A phenylalanine is the only aromatic residue at this site on a bacterial mRNA interferase toxin of the RelE/StbE family, from a type II toxin-antitoxin system. It sits on a strand near the N-terminus, and the site extends across to a helix carrying both charged and greasy side chains. The binder is a 120-residue nanobody, numbered sequentially rather than by an antibody scheme.

Target: MKLFRTESFKRDFQSLPKDLQPRAEKAILLLAENPRHPSLRAKKIKGTKDSWEASVTMSHRIVYTLVDDTLILRRIGTHNILKRVPR

Starting nanobody: QVQLQESGGGLVQAGGSLRLSCAASGSILEIFAMGWYRQAPGKQRELVAHSFPSGSTIYADSVKGRFTISRDNAKNTVYLQMNSLKPEDTAVYYCNALILGSNGLWTFYWGQGTQVTVSS

The two are predicted to dock like this:
């Protein structure tokens, strides 16, 4: 599995509370290892072509797209903010 | 183009210690995560310990307090100090890393594995 971080994702990550960054780092590792890992609770975002969300915490998610064998990390943040992003 | 090389495995009596090392070499622009997984015969591979750029670490519950991960970024090397070893720690230990290569993509790399055997 290959990963690409967008500039939006990098900015979102830097804006996270410091105590959430370790959990986000763990979620990124799990995505790279196996995006189907049960703890990620990955699900496709309805109304989008190929956007998915994976859990970081109960309140925070990673939005990504899968293109061939590459996961493109798009956004990270609260669920409400992420619903306004995907194409 | 990137290689992970483990060392430090072997046979040790219960209660003993071992120190594993893993060095990354090749076309490396950035290492996001480096750490260790293990697989015992007939079992699924499991996370042991991992380190991240924030300085955070994670450990499997079964090794907390006994194992310590550390990282030397100048040498692209991760270490696993294993103390108070138990027979249930017997497994092949794999180094693993998420690395930004010269192709601009982050790729997940695995070492060849090193056997750790703990006799009672």
């Amino acid at each position: 599995m290959k990963l690409f971080r967008t500039e939006s994702f990098k900015r979102d990550f830097q804006s996270l509370p410091k105590d959430l960054q370790p959990r986000a780092e763990k979620a990124i590792l799990l995505l790279a290892e196996n995006p189907r890992h049960p703890s990620l609770r990955a699900k496709k975002i309805k109304g989008t072509k190929d956007s998915w969300e994976a859990s970081v915490t109960m309140s925070h998610r990673i939005v990504y797209t899968l293109v061939d064998d590459t996961l493109i990390l798009r956004r990270i943040g609260t669920h409400n903010i992420l619903k306004r992003v995907p194409r | 183009q990137v290689q992970l090389q483990e060392s430090g495995g072997g046979l040790v009596q219960a209660g003993g210690s071992l120190r594993l090392s893993c060095a990354a070499s090749g076309s490396i622009l950035e290492i996001f995560a480096m750490g260790w997984y293990r697989q015992a015969p007939g079992k699924q591979r499991e996370l042991v310990a991992h380190s991240f750029p924030s300085g955070s670490t994670i450990y499997a519950d079964s090794v907390k307090g006994r194992f310590t991960i550390s990282r030397d970024n100048a040498k692209n090397t991760v270490y696993l100090q294993m103390n108070s070893l138990k027979p249930e720690d017997t497994a092949v230990y794999y180094c693993n890393a998420l690395i930004l290569g010269s192709n601009g993509l982050w790729t997940f790399y695995w070492g060849q594995g090193t056997q750790v055997t703990v006799s009672s």

Every structure and binding effect here comes from computer modelling, not measurement. Each step mutates the best design so far, called the reference, and is compared with it.

## Step 1: Position 52

What does p.Phe52Tyr do in CDR2?

Prediction: The variant underperforms in silico. Tyrosine lies against the same target helix residues as phenylalanine: Glu25, Lys26 and Leu29. Elsewhere, binder Leu98 gains target Leu29, while binder Phe108 loses target Ala32. The hydroxyl finds no hydrogen bond, so it may be a burden in this spot.

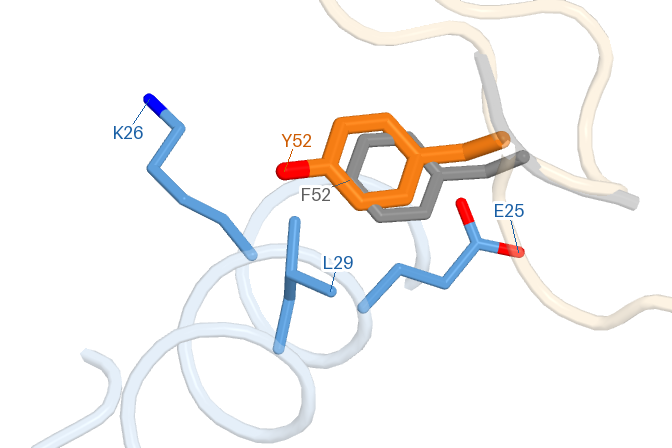
The p.Phe52Tyr mutation beside target Glu25, Lys26 and Leu29, with the old side chain gray, the new one orange and target residues blue. Each close-up shows one of several predicted models, with close polar atoms joined by dashes; the text goes by what most predictions agree on, which may be fewer bonds.

## Step 2: Positions 54 and 104

How does p.Ser54Tyr in CDR2 fare with p.Gly104Asp in CDR3?

Prediction: Binding is weaker in the model. Ser54 hydrogen-bonds to target Glu25 through both backbone and side chain, whereas tyrosine only grazes it. Aspartate, like glycine, merely brushes target Phe4. The lost bonds are a plausible cause, though the mutations are not separated.

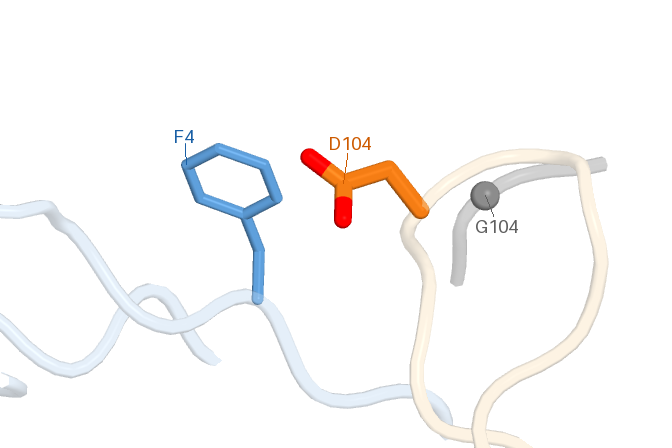
The p.Gly104Asp mutation near target Phe4.

## Step 3: Positions 52 and 105

What follows from p.Phe52Gln plus p.Leu105Val in CDR3?

Prediction: This is a poorer predicted binder. Glutamine keeps target Glu25 but gives up Lys26 and Leu29, and valine trades target Phe4 for Lys2. Binder Pro53 settles against target Glu25 as binder Ser56 loses its hydrogen bond there. Both mutations remove hydrophobic surface, and either could be costly.

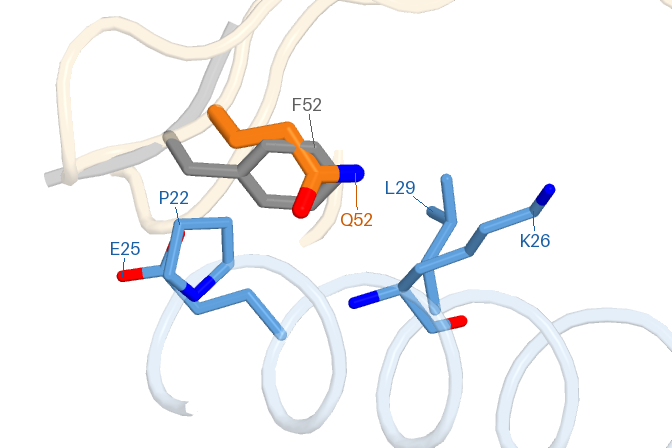
The p.Phe52Gln mutation with target Pro22, Glu25, Lys26 and Leu29.

## Step 4: Positions 54 and 104

What about p.Ser54His with p.Gly104Ile?

Prediction: The pair is expected to reduce affinity. Isoleucine rests against target Phe4, which glycine hardly reaches, but histidine makes no lasting contact in place of serine's bonds to target Glu25. The added greasy contact apparently fails to compensate.

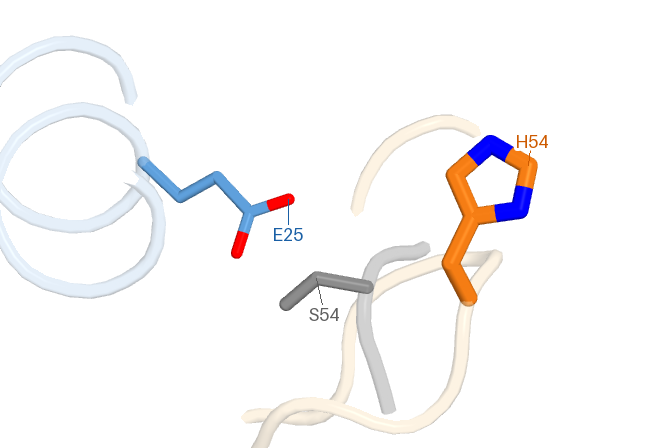
The p.Ser54His mutation near target Glu25.

## Step 5: Positions 52 and 107

How does the nanobody respond to p.Phe52His and, in CDR3, p.Thr107Asn?

Prediction: It underperforms badly in silico. The model cannot place this variant reliably, so its contacts are unknown. In the reference, Phe52 covers target Glu25, Lys26 and Leu29, while Thr107 only skims target Met1 and Lys2. That makes the more polar ring at 52 the likelier culprit, without proving it.

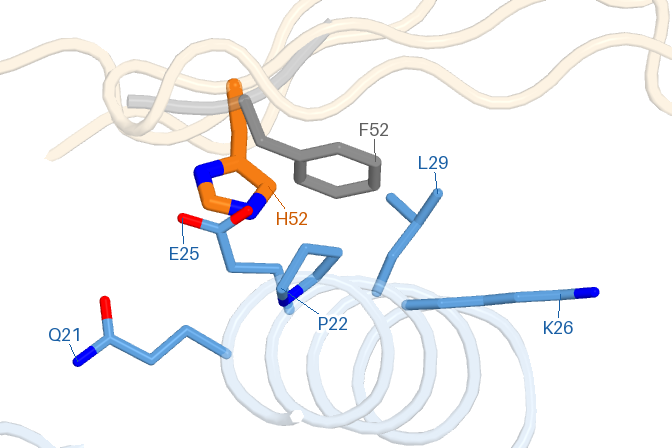
The p.Phe52His variant laid onto the reference pose, near target Glu25, Lys26 and Leu29.

## Step 6: Positions 30 and 98

What happens with p.Glu30Met in CDR1 and p.Leu98Tyr in CDR3?

Prediction: Modelled binding is much weaker. Methionine loses glutamate's faint contact with target Arg5. Tyrosine keeps leucine's contact with target Ala32, adds Leu3 and hydrogen-bonds to the backbone of Met1 and Leu3. The backbone of binder Thr57 also bonds to target Lys26. These gains do not explain the drop: more contacts need not mean a better fit.

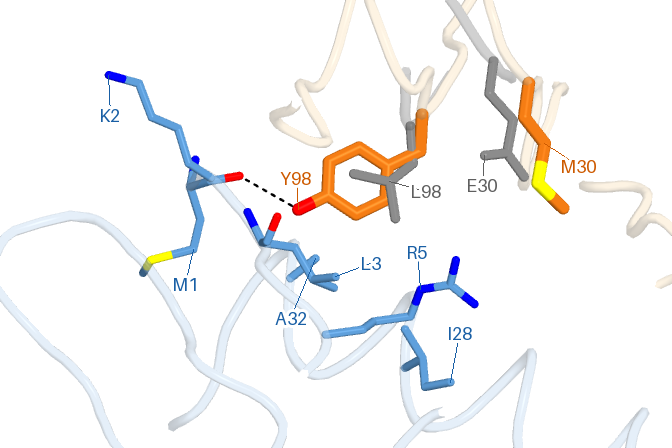
The p.Leu98Tyr and p.Glu30Met mutations with target Met1, Leu3, Arg5 and Ala32.

## Step 7: Positions 58 and 98

How do two conservative swaps, p.Ile58Leu in CDR2 and p.Leu98Val, fare together?

Prediction: They make a poorer predicted binder. Either side chain at 58 leans on target Lys26. Valine, however, loses target Ala32 and scarcely reaches Leu3 and Leu29, so it may be too short for this hydrophobic patch.

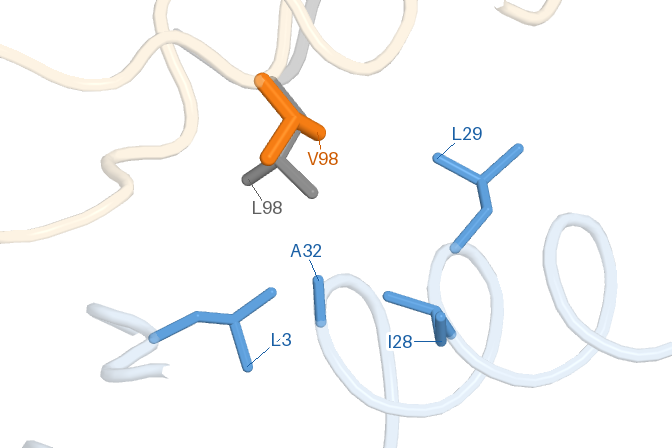
The p.Leu98Val mutation among target Leu3, Ile28, Leu29 and Ala32.

## Step 8: Positions 32 and 98

What comes of p.Phe32Tyr in CDR1 with p.Leu98Ile?

Prediction: The combination underperforms in silico. Binder Phe32 sits against target Glu25 and Ile28, but tyrosine is only in glancing contact with them. Isoleucine at 98 moves from target Ala32 to Leu29, and binder Ser54 loses its backbone bond to target Glu25. A looser hold on the helix may be responsible.

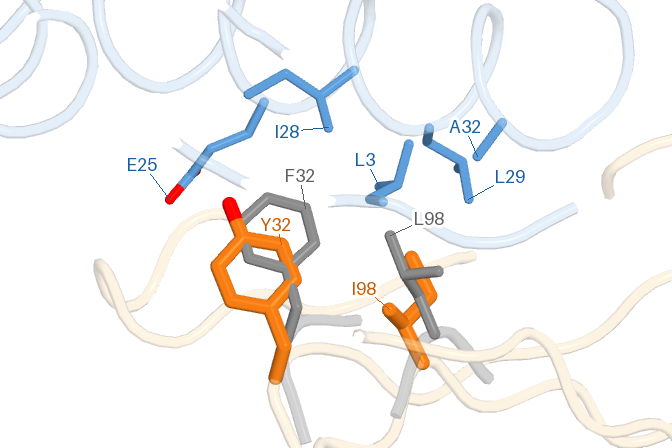
The p.Leu98Ile and p.Phe32Tyr mutations with target Glu25, Ile28, Leu29 and Ala32.

## Step 9: Position 104

What does p.Gly104Gln do alone?

Prediction: Computed binding is essentially unchanged. Glycine brushes target Phe4, and glutamine brushes Leu3 and Phe4, as suits a position on the rim. The starting design remains the reference.

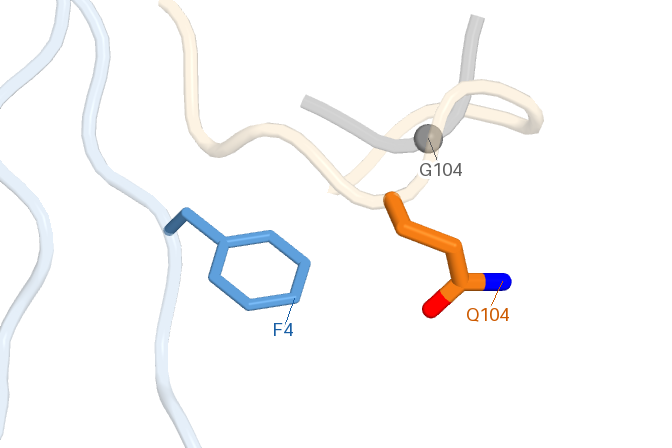
The p.Gly104Gln mutation near target Phe4.

## Step 10: Positions 53 and 105

What is the effect of p.Pro53Ala in CDR2 with p.Leu105Tyr?

Prediction: This variant outperforms in silico and becomes the reference, carrying both mutations forward. Leucine meets only target Phe4, while tyrosine spreads over Lys2, Phe4 and Thr70. Alanine gives up proline's light touch on target Glu25. Binder Trp110 gains target Glu33, although binder Tyr37 loses its hydrogen bond to that residue and Ser54 its backbone bond to target Glu25. A broad ring covering the strands is the likeliest benefit, but it is not tested alone.

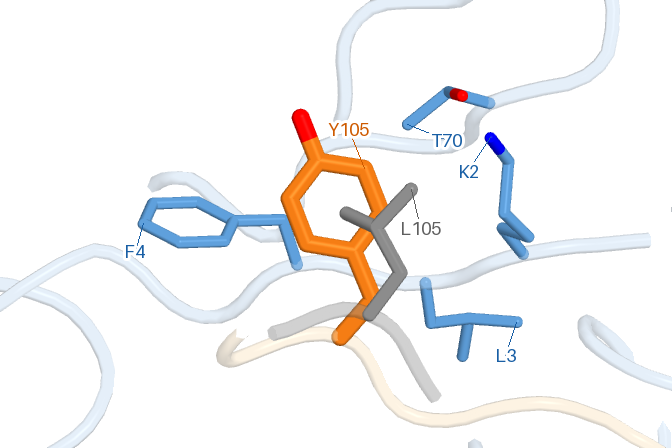
The p.Leu105Tyr mutation with target Lys2, Leu3, Phe4 and Thr70.

## Step 11: Position 58

How does p.Ile58Leu behave by itself?

Prediction: It performs on a par with the reference in silico and is not kept. Both isomers lie along target Lys26. This points to valine at 98 as the trouble in step 7, although the reference has since changed.

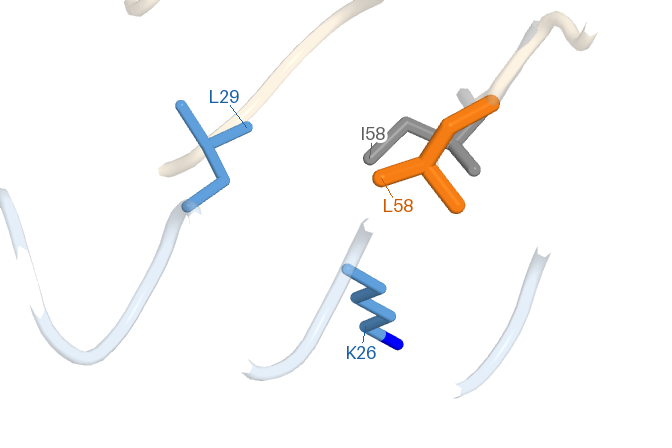
The p.Ile58Leu mutation beside target Lys26 and Leu29.

## Step 12: Positions 54 and 98

What if p.Ser54Lys accompanies p.Leu98Ile?

Prediction: Expected affinity stays about level, and neither is kept. Lysine replaces serine's hydrogen bond to target Glu25 with one to Gln21. Isoleucine retains target Ala32 and adds Leu29. Position 54 may therefore accept a longer residue that finds a polar partner, and tyrosine at 32 now looks the more suspect mutation in step 8.

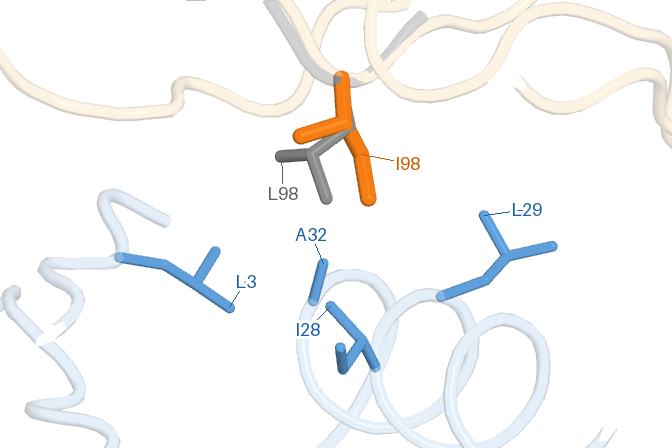
The p.Leu98Ile mutation among target Leu3, Ile28, Leu29 and Ala32.

## Step 13: Position 104

What does a positive charge, p.Gly104Arg, do here?

Prediction: The variant is an equivalent predicted binder, so the reference stands. Arginine skims target Phe4 just as glycine does, and binder Trp110 loses target Glu33 at no evident cost.

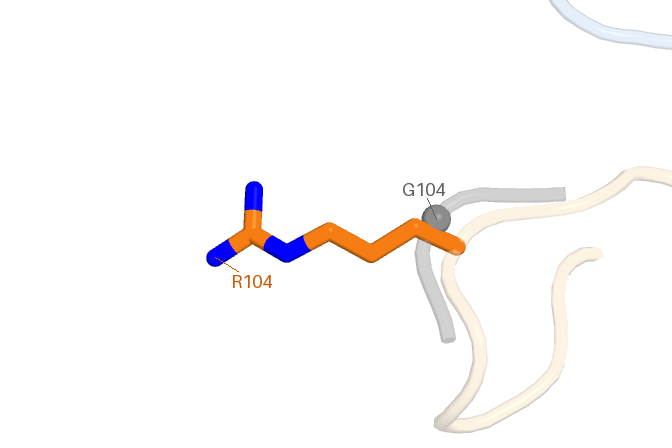
The p.Gly104Arg mutation, with no target residue close enough to be drawn.

## Step 14: Positions 33 and 105

How does p.Ala33Pro in CDR1 combine with p.Tyr105Ser?

Prediction: Binding is computed to be weaker. Proline firms up alanine's marginal contact with target Leu29. Serine keeps target Phe4 but loses Lys2 and Thr70, and neighbouring binder Trp106 comes away from target Arg5 and Ile28. This fits a need for bulk at 105, though proline could also contribute.

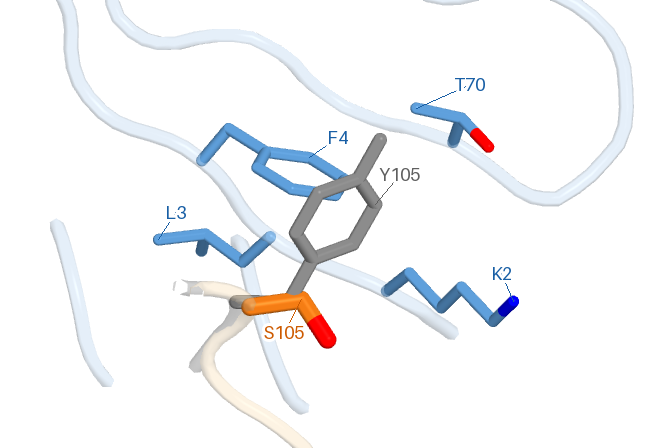
The p.Tyr105Ser mutation with target Lys2, Leu3, Phe4 and Thr70.

## Step 15: Position 108

What does p.Phe108Leu change in CDR3?

Prediction: The mutation is expected to enhance affinity and joins the reference. Phenylalanine contacts target Leu29, Ala32 and Glu33, while leucine keeps only Glu33. Yet binder Tyr37, in the framework, and Asn96, in CDR3, now hydrogen-bond to that glutamate. Binder Phe52 regains target Lys26, while Trp110 leaves target Glu33. The smaller side chain seems to let polar partners reach the carboxylate.

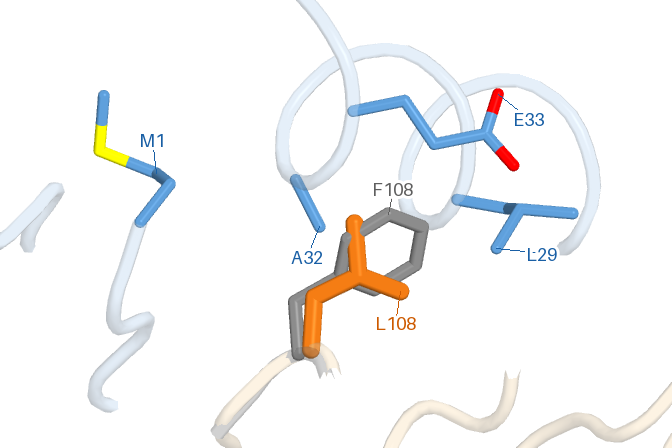
The p.Phe108Leu mutation with target Met1, Leu29, Ala32 and Glu33.

## Step 16: Positions 106 and 108

What results from p.Trp106Phe and p.Leu108His, both in CDR3?

Prediction: The design underperforms in silico. Phenylalanine preserves tryptophan's backbone pairing with target Leu3 and its packing on Leu3 and Arg5, but loses Ile28. Histidine rests on target Ala32 and Glu33 and bonds to their backbone.

New salt bridges join binder Glu30 to target Arg5 and binder Arg45 to target Glu33, which Trp110 also touches again. However, binder Tyr37 and Asn96 lose their bonds to that glutamate, and Phe52 loses target Lys26. The losses apparently matter more.

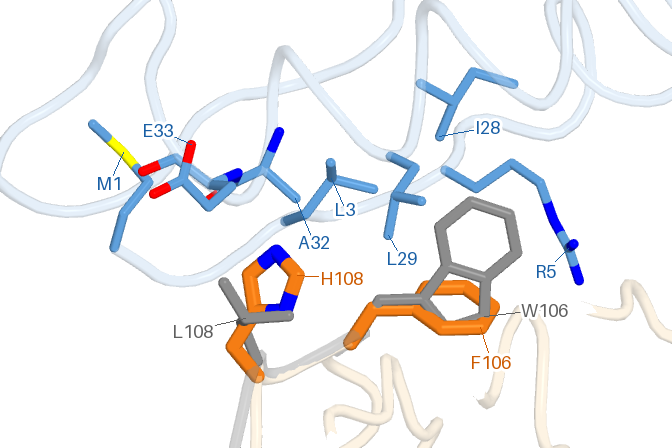
The p.Trp106Phe and p.Leu108His mutations with target Leu3, Arg5, Ile28, Ala32 and Glu33.

## Step 17: Positions 53 and 102

How does p.Ala53Ile fare with p.Ser102Pro in CDR3?

Prediction: This is a better predicted binder, and both mutations enter the reference. Isoleucine grazes target Glu25, where alanine has no lasting contact, and neither residue at 102 engages the target. Contacts offer little explanation. Proline may stiffen the loop, but that is conjecture.

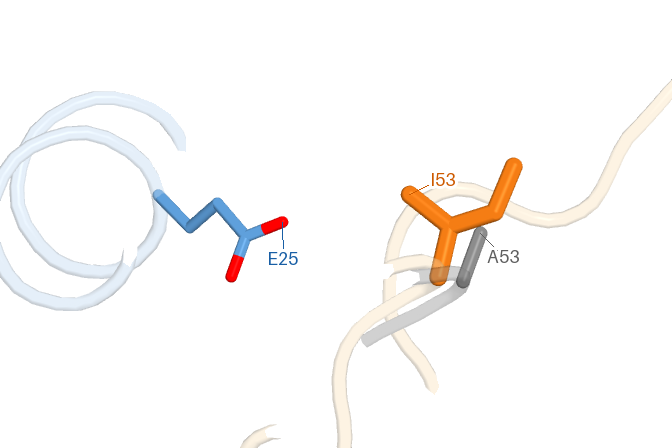
The p.Ala53Ile mutation near target Glu25.

## Step 18: Positions 54 and 108

What happens with p.Ser54Asp and p.Leu108Phe?

Prediction: The pair is expected to reduce affinity sharply. Aspartate replaces serine's hydrogen bond with a negative charge beside target Glu25. Leucine at 108 by now touches target Ala32 and Glu33; phenylalanine adds Leu29 and a backbone bond to Met1. Meanwhile, binder Asn96 loses its bond to target Glu33 and Phe52 loses target Lys26. Charge repulsion probably compounds the reversal of step 15.

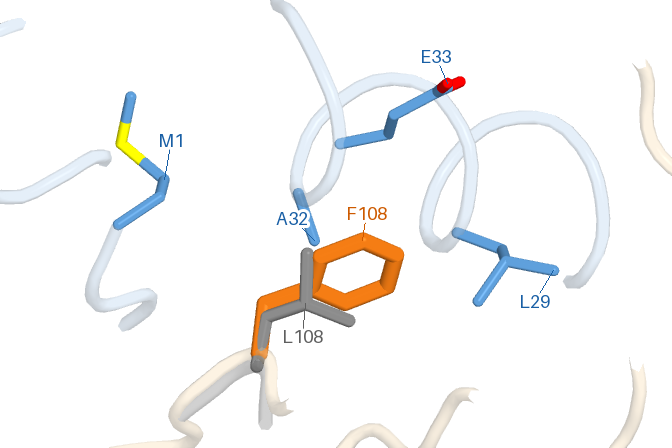
The p.Leu108Phe mutation with target Met1, Leu29, Ala32 and Glu33.

## The resulting design

The best design is the one from step 17, which differs from the start by p.Pro53Ile, p.Ser102Pro, p.Leu105Tyr and p.Phe108Leu. Its predicted binding is far stronger than the starting nanobody's, and its interface is modelled with confidence.

Best design: QVQLQESGGGLVQAGGSLRLSCAASGSILEIFAMGWYRQAPGKQRELVAHSFISGSTIYADSVKGRFTISRDNAKNTVYLQMNSLKPEDTAVYYCNALILGPNGYWTLYWGQGTQVTVSS

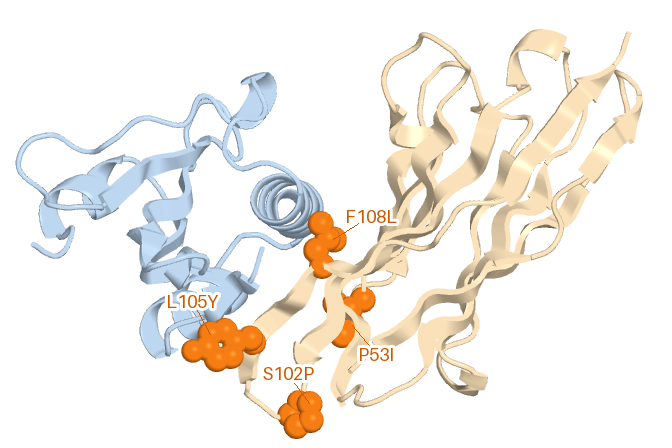
The whole complex, with the target pale blue, the binder pale orange and side chains that differ from the start as orange spheres.

## What this target wants

Along the target's strands, the predictions favor large aromatics. Binder Tyr105 covers target Lys2, Phe4 and Thr70, while Trp106 pairs with the backbone of target Leu3 and contacts Leu3, Arg5, Ile28 and Leu73. On the helix, they favor phenylalanine at binder positions 32 and 52, with leucine or isoleucine at 58 and 98. Binder His50 also rests on target Leu29 but is never varied.

The target's glutamates appear to want hydrogen-bond donors: binder Ser54 and Ser56 for Glu25, and Tyr37 and Asn96 for Glu33, with a modest leucine at 108 leaving room. Binder position 104 tolerates glutamine or arginine without gain.

The predictions argue against more polar replacements for Phe52, small residues at 105 and a return to phenylalanine at 108. Variants with a ring or an acid at 54, or valine or tyrosine at 98, also fare worse. Many of these mutations appear only in pairs, so their individual roles remain inferences.